User: The target is the transcription repressor NadR, or possibly one domain of it: MTEELKLMGANRRDQLLLWLKESKSPLTGGELAKKANVSRQVIVQDISLLKAKNVPIIATSQGYVYMDAAAQQHQQAERIIACLHGPERTEEELQLIVDEGVTVKDVKIEHPVYGDLTAAIQVGTRKEVSHFIKKINSTNAAYLSQLTDGVHLHTLTAPDEHRIDQACQALEEAGILIKD

The starting design is a 75-residue minibinder: SVLERFVRRVREVAGPEVEERVRAFFRRFLPRVGEINESEVRARANAFIYRVMDGSPEYEEIRELLREFLRELLQ

Computed backbone of the complex, before any changes:
């Protein structure tokens, strides 16, 4: 008695997810259809239903991939750095970083009362830096670093450590980086 | 302890007021060291020492003590 003919609805989707989780490479709709003994259209519908339930499946040109949040972040280099500058140099700082292909994820300060304060920034291009600066100016908001006399940290992300090294070198040359 | 050896050396270089500020910071900070990455540890520690020692002639000596302490703390 073969159990392949009993892969129906929810059970089939559970099995698809297991196959995607265990695979080290993308699986095409055709490959999944063969494994599940169903048509490709059934696989497309199953993937759509899994995505609707917030299952992190990515469609790529090479097939479907299961991606959890930790796996996605594993593909990037990350470094936390300390900086010093007045608010008038914020745009310069951010531009120096993004010009090296580095993303500024956040800003962190040590507040004397509230402790660790972290705010998202998420800028990776000059256009995004300009938008961030305009948003601060239009809302008359203060930068977090103004609460700590310009001393603050950034989480930097990039495809590799070399880009982060280049950004740090540029910041050091500008007198912005607090060196180790 | 590693911390007490460090802060005692800070006292010898920069006096008891700086020692106490440094001890207070790291007592609050050390329980988190295993929960945050090394670059955050280094960045936060260096930022703190900069703020405490800004303009002091002893700053570079304290930075070297900090580097030594962090090496021992982080393996």
């Amino acid at each position: 008695m073969t159990e392949e003919l009993k892969l129906m609805g929810a059970n089939r989707r559970d099995q698809l997810l297991l196959w995607l989780k265990e695979s080290k490479s993308p699986l095409t709709g055709g490959e999944l259809a063969k494994k599940a003994n169903v048509s490709r259209q059934v696989i497309v519908q199953d993937i759509s239903l899994l995505k609707a339930k917030n299952v992190p499946i990515i469609a790529t040109s090479q097939g479907y991939v299961y991606m959890d949040a930790a796996a996605q972040q594993h593909q990037q280099a990350e470094r936390i750095i300390a900086c010093l500058h007045g608010p008038e140099r914020t745009e310069e700082e951010l531009q120096l970083i993004v010009d090296e292909g580095v993303t500024v994820k956040d800003v962190k300060i040590e507040h004397p009362v509230y402790g660790d304060l972290t705010a998202a920034i998420q800028v990776g291009t000059r256009k995004e830096v300009s938008h961030f600066i305009k948003k601060i100016n239009s809302t008359n908001a203060a930068y977090l670093s103004q609460l700590t006399d310009g001393v603050h940290l950034h989480t930097l992300t990039a495809p590799d450590e070399h880009r982060i090294d280049q950004a740090c070198q540029a910041l050091e040359e500008a007198g912005i980086l607090i060196k180790d | 302890s590693v911390l007490e050896r460090f802060v005692r050396r800070v006292r010898e270089v920069a006096g008891p007021e700086v020692e106490e500020r440094v001890r207070a910071f790291f007592r609050r900070f050390l329980p988190r060291v295993g929960e945050i990455n090394e670059s955050e540890v280094r960045a936060r520690a260096n930022a703190f020492i900069y703020r405490v020692m800004d303009g002091s002639p002893e700053y570079e000596e304290i930075r070297e003590l900090l580097r030594e302490f962090l090496r021992e703390l982080l393996q």

Where do they meet?

Reply: Mostly along the target's strands, which offer nonpolar Ile80, Ile81, Leu84, Val151 and Leu153 and acidic Glu110 and Asp116. Its loops add Asp149, Ile178 and Asp180. The binder lays helix 3 across this site, while Arg63 and Arg67 on helix 4 hydrogen-bond to the backbone of target Asp180. All structures and binding outcomes here are predicted, not measured.

User: Each round is compared with the best design so far, the reference. What does Val2 to Arg do in binder helix 1?

Reply: The modelled interface improves greatly, and this variant becomes the reference. Neither side chain has a lasting contact with the target, so the contacts don't explain the gain. Arginine generally suits an exposed helix better than valine, so the effect may lie in the binder's own fold.

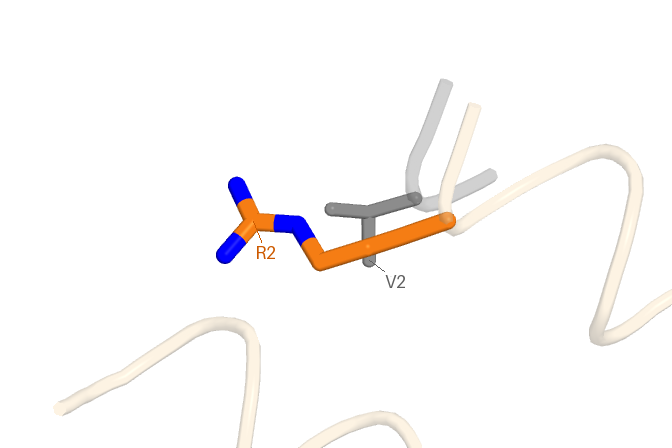
Binder Val2 to Arg, with the old side chain gray and the new one orange; target residues, blue in close-ups, are too distant to appear. Throughout, dashed lines are the polar contacts of just the one model drawn; the text goes by what most predictions agree on, which may be fewer bonds.

User: And Arg51 to Tyr, in helix 3?

Reply: It scores far below the reference. Arginine rests against target Thr148 and Val151 and forms a salt bridge with Asp149. Tyrosine touches all three but has no charge to pair with the aspartate, which may be the main cost. Contacts elsewhere shift too, with binder Ala43 losing target Leu153.

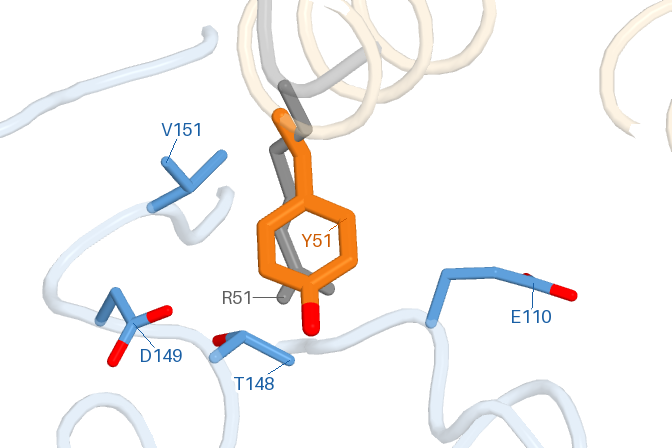
Binder Arg51 to Tyr, with target Glu110, Thr148, Asp149 and Val151.

User: What about its neighbor, Tyr50 to Leu?

Reply: That mutation comes out far behind in the prediction. Leucine keeps tyrosine's contacts with target Leu84 and Ile178 and adds Val151. However, the salt bridges from binder Arg32 to target Asp116 and binder Arg51 to target Asp149 disappear. The longer aromatic side chain may seat the binder so that those pairs can form.

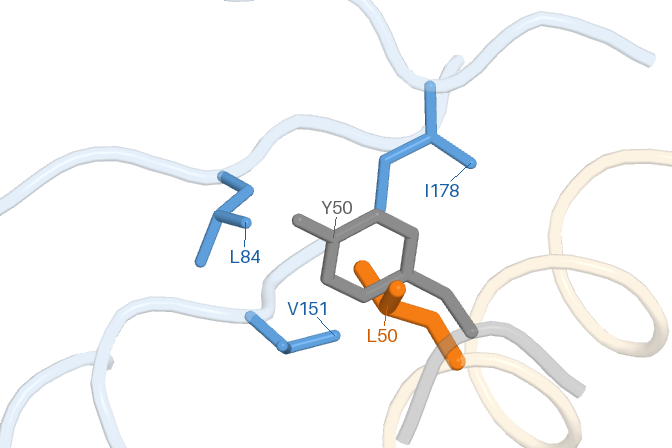
Binder Tyr50 to Leu, beside target Leu84, Val151 and Ile178.

User: How does Ala43 to Gly fare, in the same helix?

Reply: The modelled interface deteriorates. Alanine's methyl group nestles among target Ile80, Ile81 and Leu153, whereas glycine only grazes Ala82 and Leu153. Removing the methyl probably leaves a nonpolar gap and may loosen the helix.

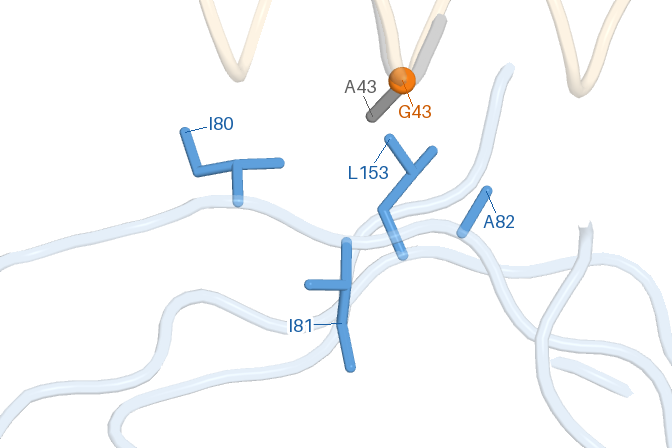
Binder Ala43 to Gly, among target Ile80, Ile81, Ala82 and Leu153.

User: And Ala43 to Leu?

Reply: This one falls far behind in the prediction. Leucine keeps alanine's partners and adds target Ala82, but binder Ser39 loses both its contact with target Arg79 and its hydrogen bond to the Ile80 backbone. The extra bulk seems to push that part of the helix off the strand.

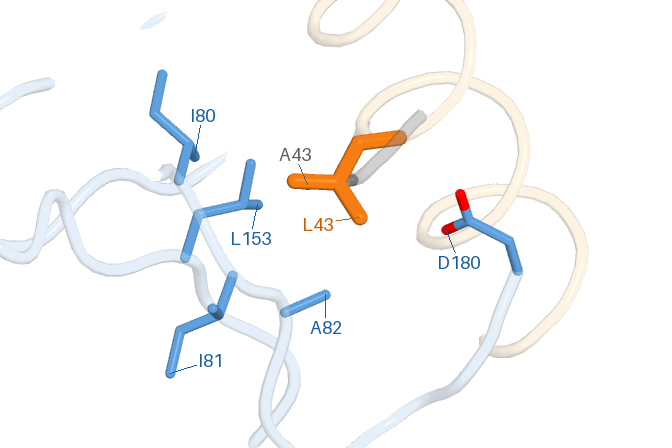
Binder Ala43 to Leu, with target Ile80, Ile81, Ala82, Leu153 and Asp180.

User: What happens with Glu40 to Gln, early in helix 3?

Reply: It scores below the reference. Both side chains lie against target Ile80. In the starting design the glutamate is near target Asp116, so removing its charge might seem helpful, and the mutation also ends the close approach of binder Arg44 to target Lys108, another like-charged pair. The contacts leave this result unexplained.

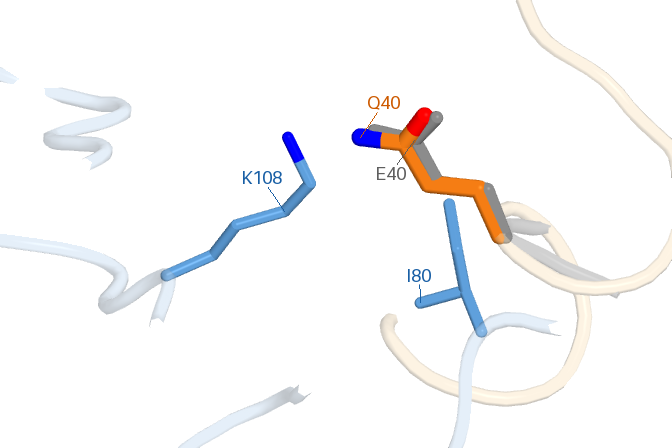
Binder Glu40 to Gln, with target Ile80 and Lys108.

User: Next to it, what does Ser39 to Asp do?

Reply: The modelled interface deteriorates sharply. Like serine, aspartate touches target Arg79 and hydrogen-bonds to the Ile80 backbone, but binder Ala43 loses target Leu153. A larger side chain, here also charged, may fit poorly so close to the strand.

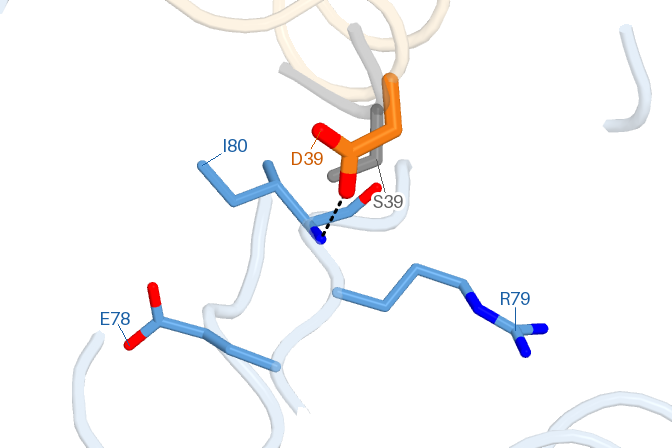
Binder Ser39 to Asp, beside target Glu78, Arg79 and Ile80.

User: How about Asn46 to Lys, midway along helix 3?

Reply: The prediction puts it far behind. Asparagine lies against target Asp180. With lysine, the binder docks differently, and the new side chain touches target Leu153 and forms salt bridges with Glu110 and Asp116. Those attractive pairs apparently cannot make up for losing the original arrangement.

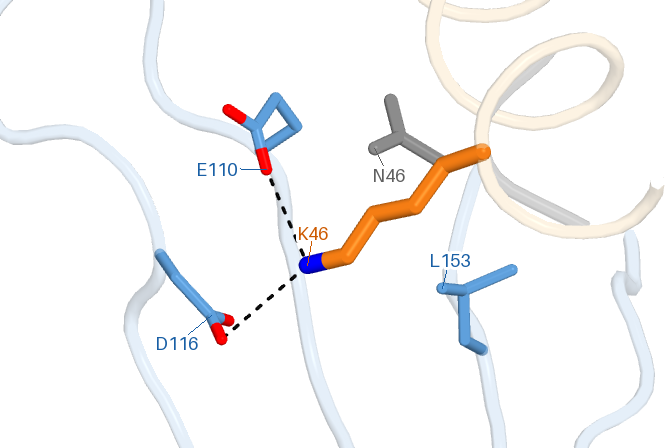
Binder Asn46 to Lys, with the old binder laid onto the new pose near target Glu110, Asp116 and Leu153.

User: What does a round with Ser39 to Phe give?

Reply: A design that scores far below the reference. The binder shifts to another pose, where phenylalanine meets target Pro112, Thr148, Asp149 and Val151 in place of serine's partners, Arg79 and Ile80. The ring probably has no room where serine sits.

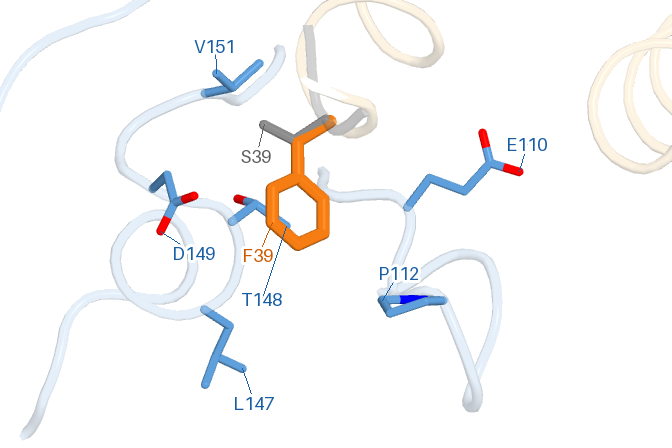
Binder Ser39 to Phe, with the old binder superposed on the new pose near target Pro112, Thr148, Asp149 and Val151.

User: And Ser39 to Tyr?

Reply: It also comes out far behind in the prediction. The binder cannot be placed reliably, so there are no new contacts to interpret. Aspartate, phenylalanine and tyrosine are all larger than serine, which suggests a size limit beside target Arg79 and Ile80.

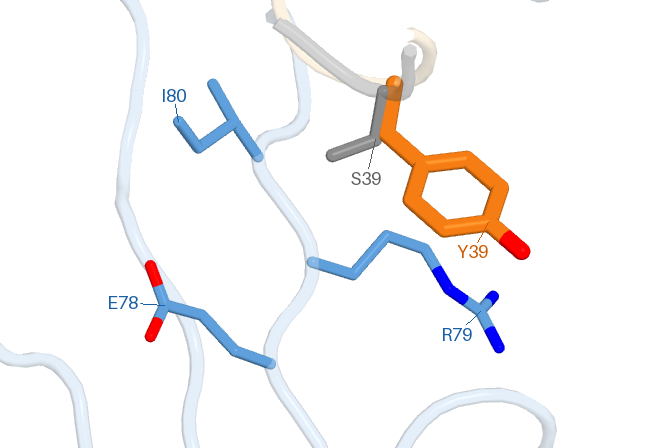
Binder Ser39 to Tyr, laid onto the earlier design's pose beside target Glu78, Arg79 and Ile80.

User: What comes of Arg51 to Phe?

Reply: A large deterioration of the modelled interface. Phenylalanine keeps only target Val151, giving up Thr148 and the salt bridge to Asp149. As with tyrosine, a ring seems a poor substitute for a long, positive side chain.

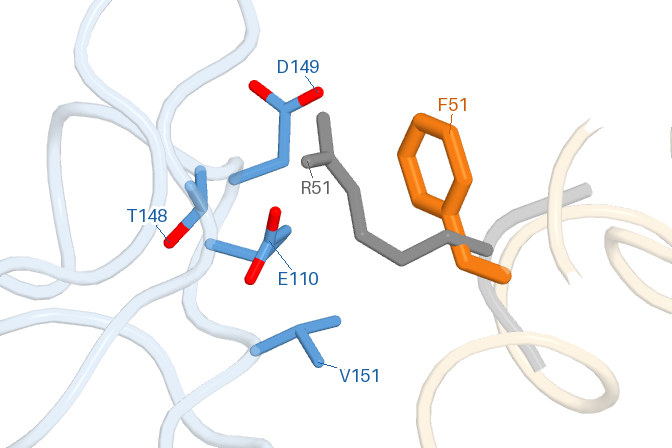
Binder Arg51 to Phe, with target Glu110, Thr148, Asp149 and Val151.

User: What about Asn37 to Asp, in the loop before helix 3?

Reply: It scores far below the reference. Asparagine only brushes target Ile80, and the variant has no dependable docking position, so the contacts offer little explanation. A new negative charge may be unwelcome near target Glu78, or it may disturb the loop.

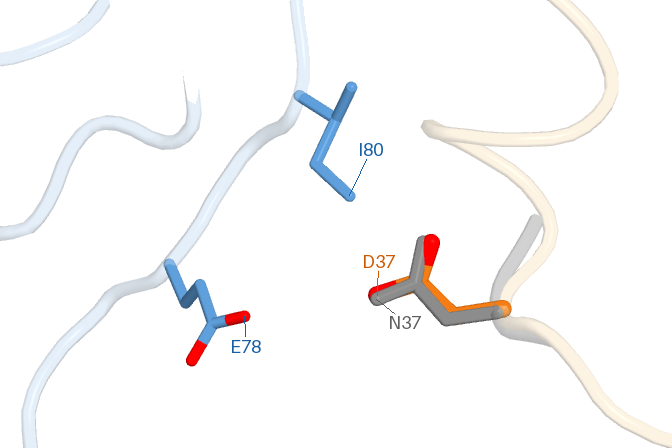
Binder Asn37 to Asp, overlaid on the earlier design's pose near target Glu78 and Ile80.

User: How does Phe25 to Tyr fare, in helix 2?

Reply: It comes out ahead in the prediction, so the reference now carries both Arg2 and Tyr25. Phenylalanine has no consistent target contact, whereas tyrosine lies against target Glu110 and hydrogen-bonds to it. The added hydroxyl probably accounts for the gain, giving the acid a donor while preserving the ring.

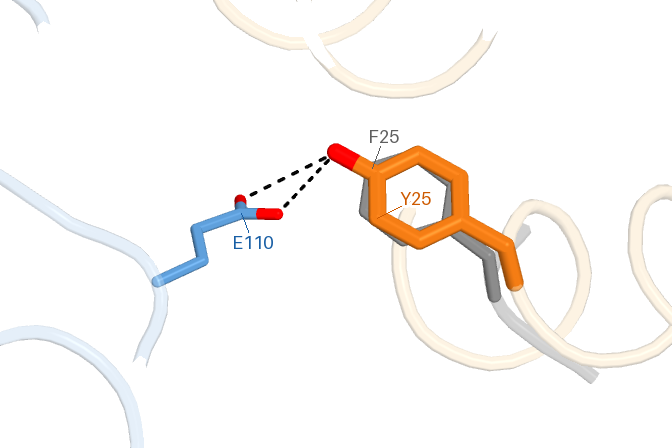
Binder Phe25 to Tyr, with target Glu110.

User: Back in helix 3, what does Arg44 to Ser do?

Reply: The variant scores below the new reference. Arginine, though close to the positive target Lys108, forms salt bridges with Glu110 and Asp116 and leans on Leu153. Serine only skims Leu153, and binder Tyr25 loses its hydrogen bond. Binder Arg28 picks up a salt bridge with target Glu110, which may soften the loss.

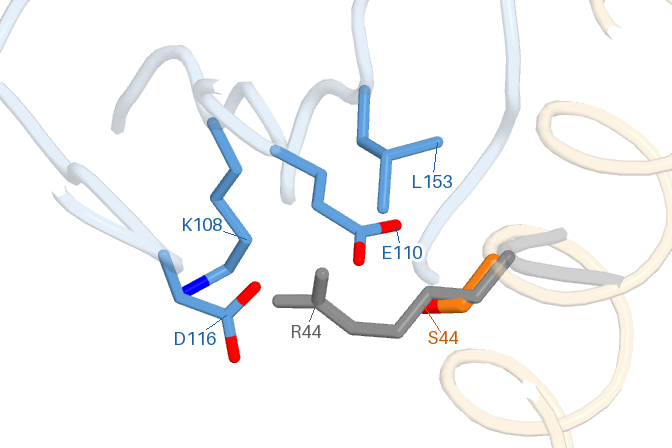
Binder Arg44 to Ser, with target Lys108, Glu110, Asp116 and Leu153.

User: And Arg42 to Glu, in that same helix?

Reply: Here the modelled interface deteriorates greatly. Arginine makes only glancing contact with target Asp180, but glutamate puts a like charge beside it, and the hydrogen bond from binder Tyr25 to target Glu110 is lost. Repulsion is a plausible cause, since charges act even without close packing.

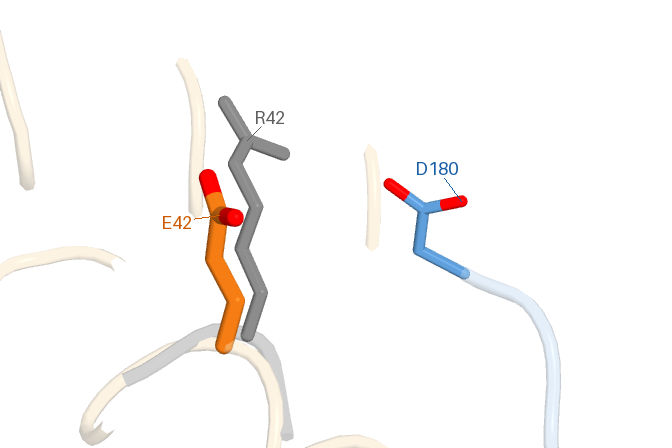
Binder Arg42 to Glu, near target Asp180.

User: What happens with Ala43 to Asp?

Reply: It lands far behind in the prediction, and no trustworthy pose emerges. Burying a charge where alanine meets target Ile80, Ile81 and Leu153 is likely costly. Together with glycine and leucine, this points to a nonpolar space about the size of a methyl group.

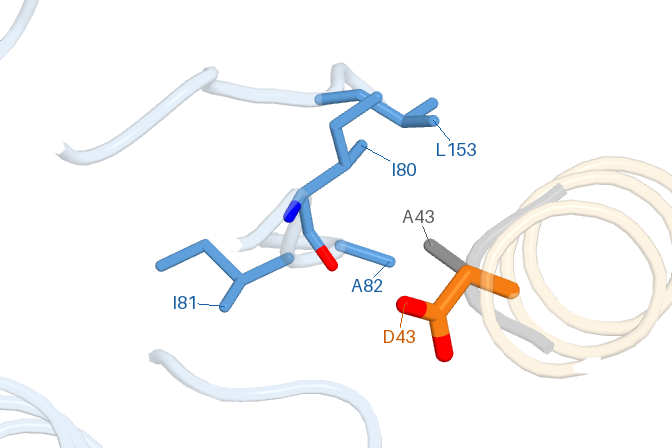
Binder Ala43 to Asp, with target Ile80, Ile81, Ala82 and Leu153.

User: And Arg51 to Asn?

Reply: That mutation scores far below the reference, and the binder's placement is uncertain. Short, neutral asparagine presumably cannot replace arginine's reach across target Thr148 and Val151 or its pairing with Asp149. Every replacement tried here removes the positive charge.

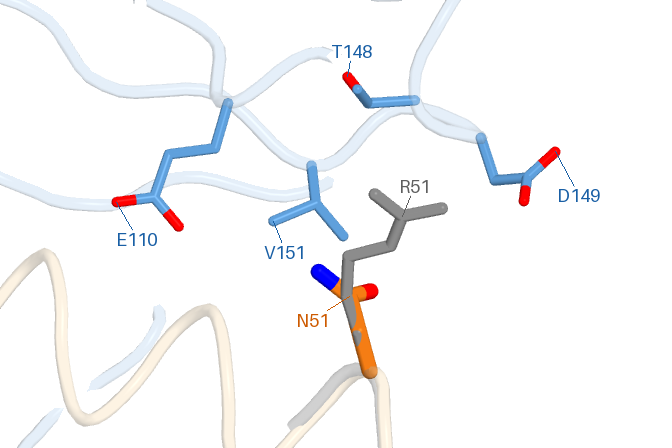
Binder Arg51 to Asn, laid onto the earlier design's pose near target Glu110, Thr148, Asp149 and Val151.

User: Which design is best overall?

Reply: The one carrying Val2 to Arg and Phe25 to Tyr. It scores far above the start, and its interface is predicted with confidence.

Its sequence is: SRLERFVRRVREVAGPEVEERVRAYFRRFLPRVGEINESEVRARANAFIYRVMDGSPEYEEIRELLREFLRELLQ

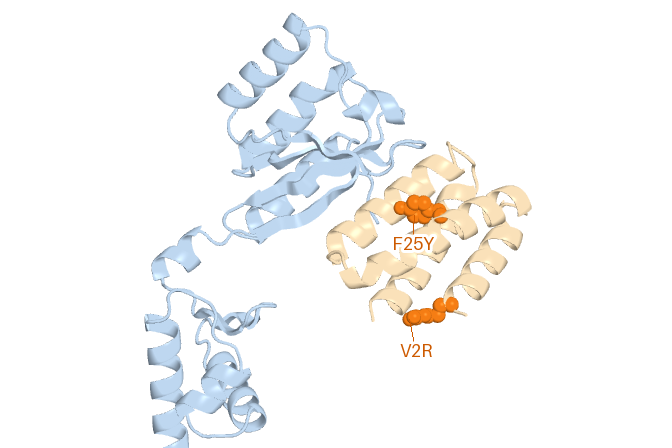
The whole final complex, with the target pale blue, the binder pale orange, and binder Arg2 and Tyr25 as orange spheres.

User: So what does this target want from a binder?

Reply: The predictions favor a helix lying close against the target's strands, with small side chains where the fit appears tight: binder Ser39 at the backbone of target Ile80, and binder Ala43 against target Ile80, Ile81 and Leu153. Farther along, they prefer aromatic Tyr50 to leucine against target Leu84 and Ile178.

Around that core, they favor positive charges and hydrogen-bond donors. Binder Arg44 pairs with target Glu110 and Asp116, binder Arg32 with Asp116, and binder Arg51 with Asp149, while binder Tyr25 hydrogen-bonds to Glu110. Binder Arg63 and Arg67 hold the backbone of target Asp180, though they, like Arg32, are untested by mutation. In the binder, Arg2 is also preferred to valine and Glu40 to glutamine, for reasons the contacts don't reveal.

The predictions disfavor extra bulk at binder positions 39 and 43, glycine at 43, lysine in place of Asn46, loss of the arginine at 44 or 51, and new acids at 37, 39, 42 or 43. An added contact seems to be worth little if it unseats the rest of the interface.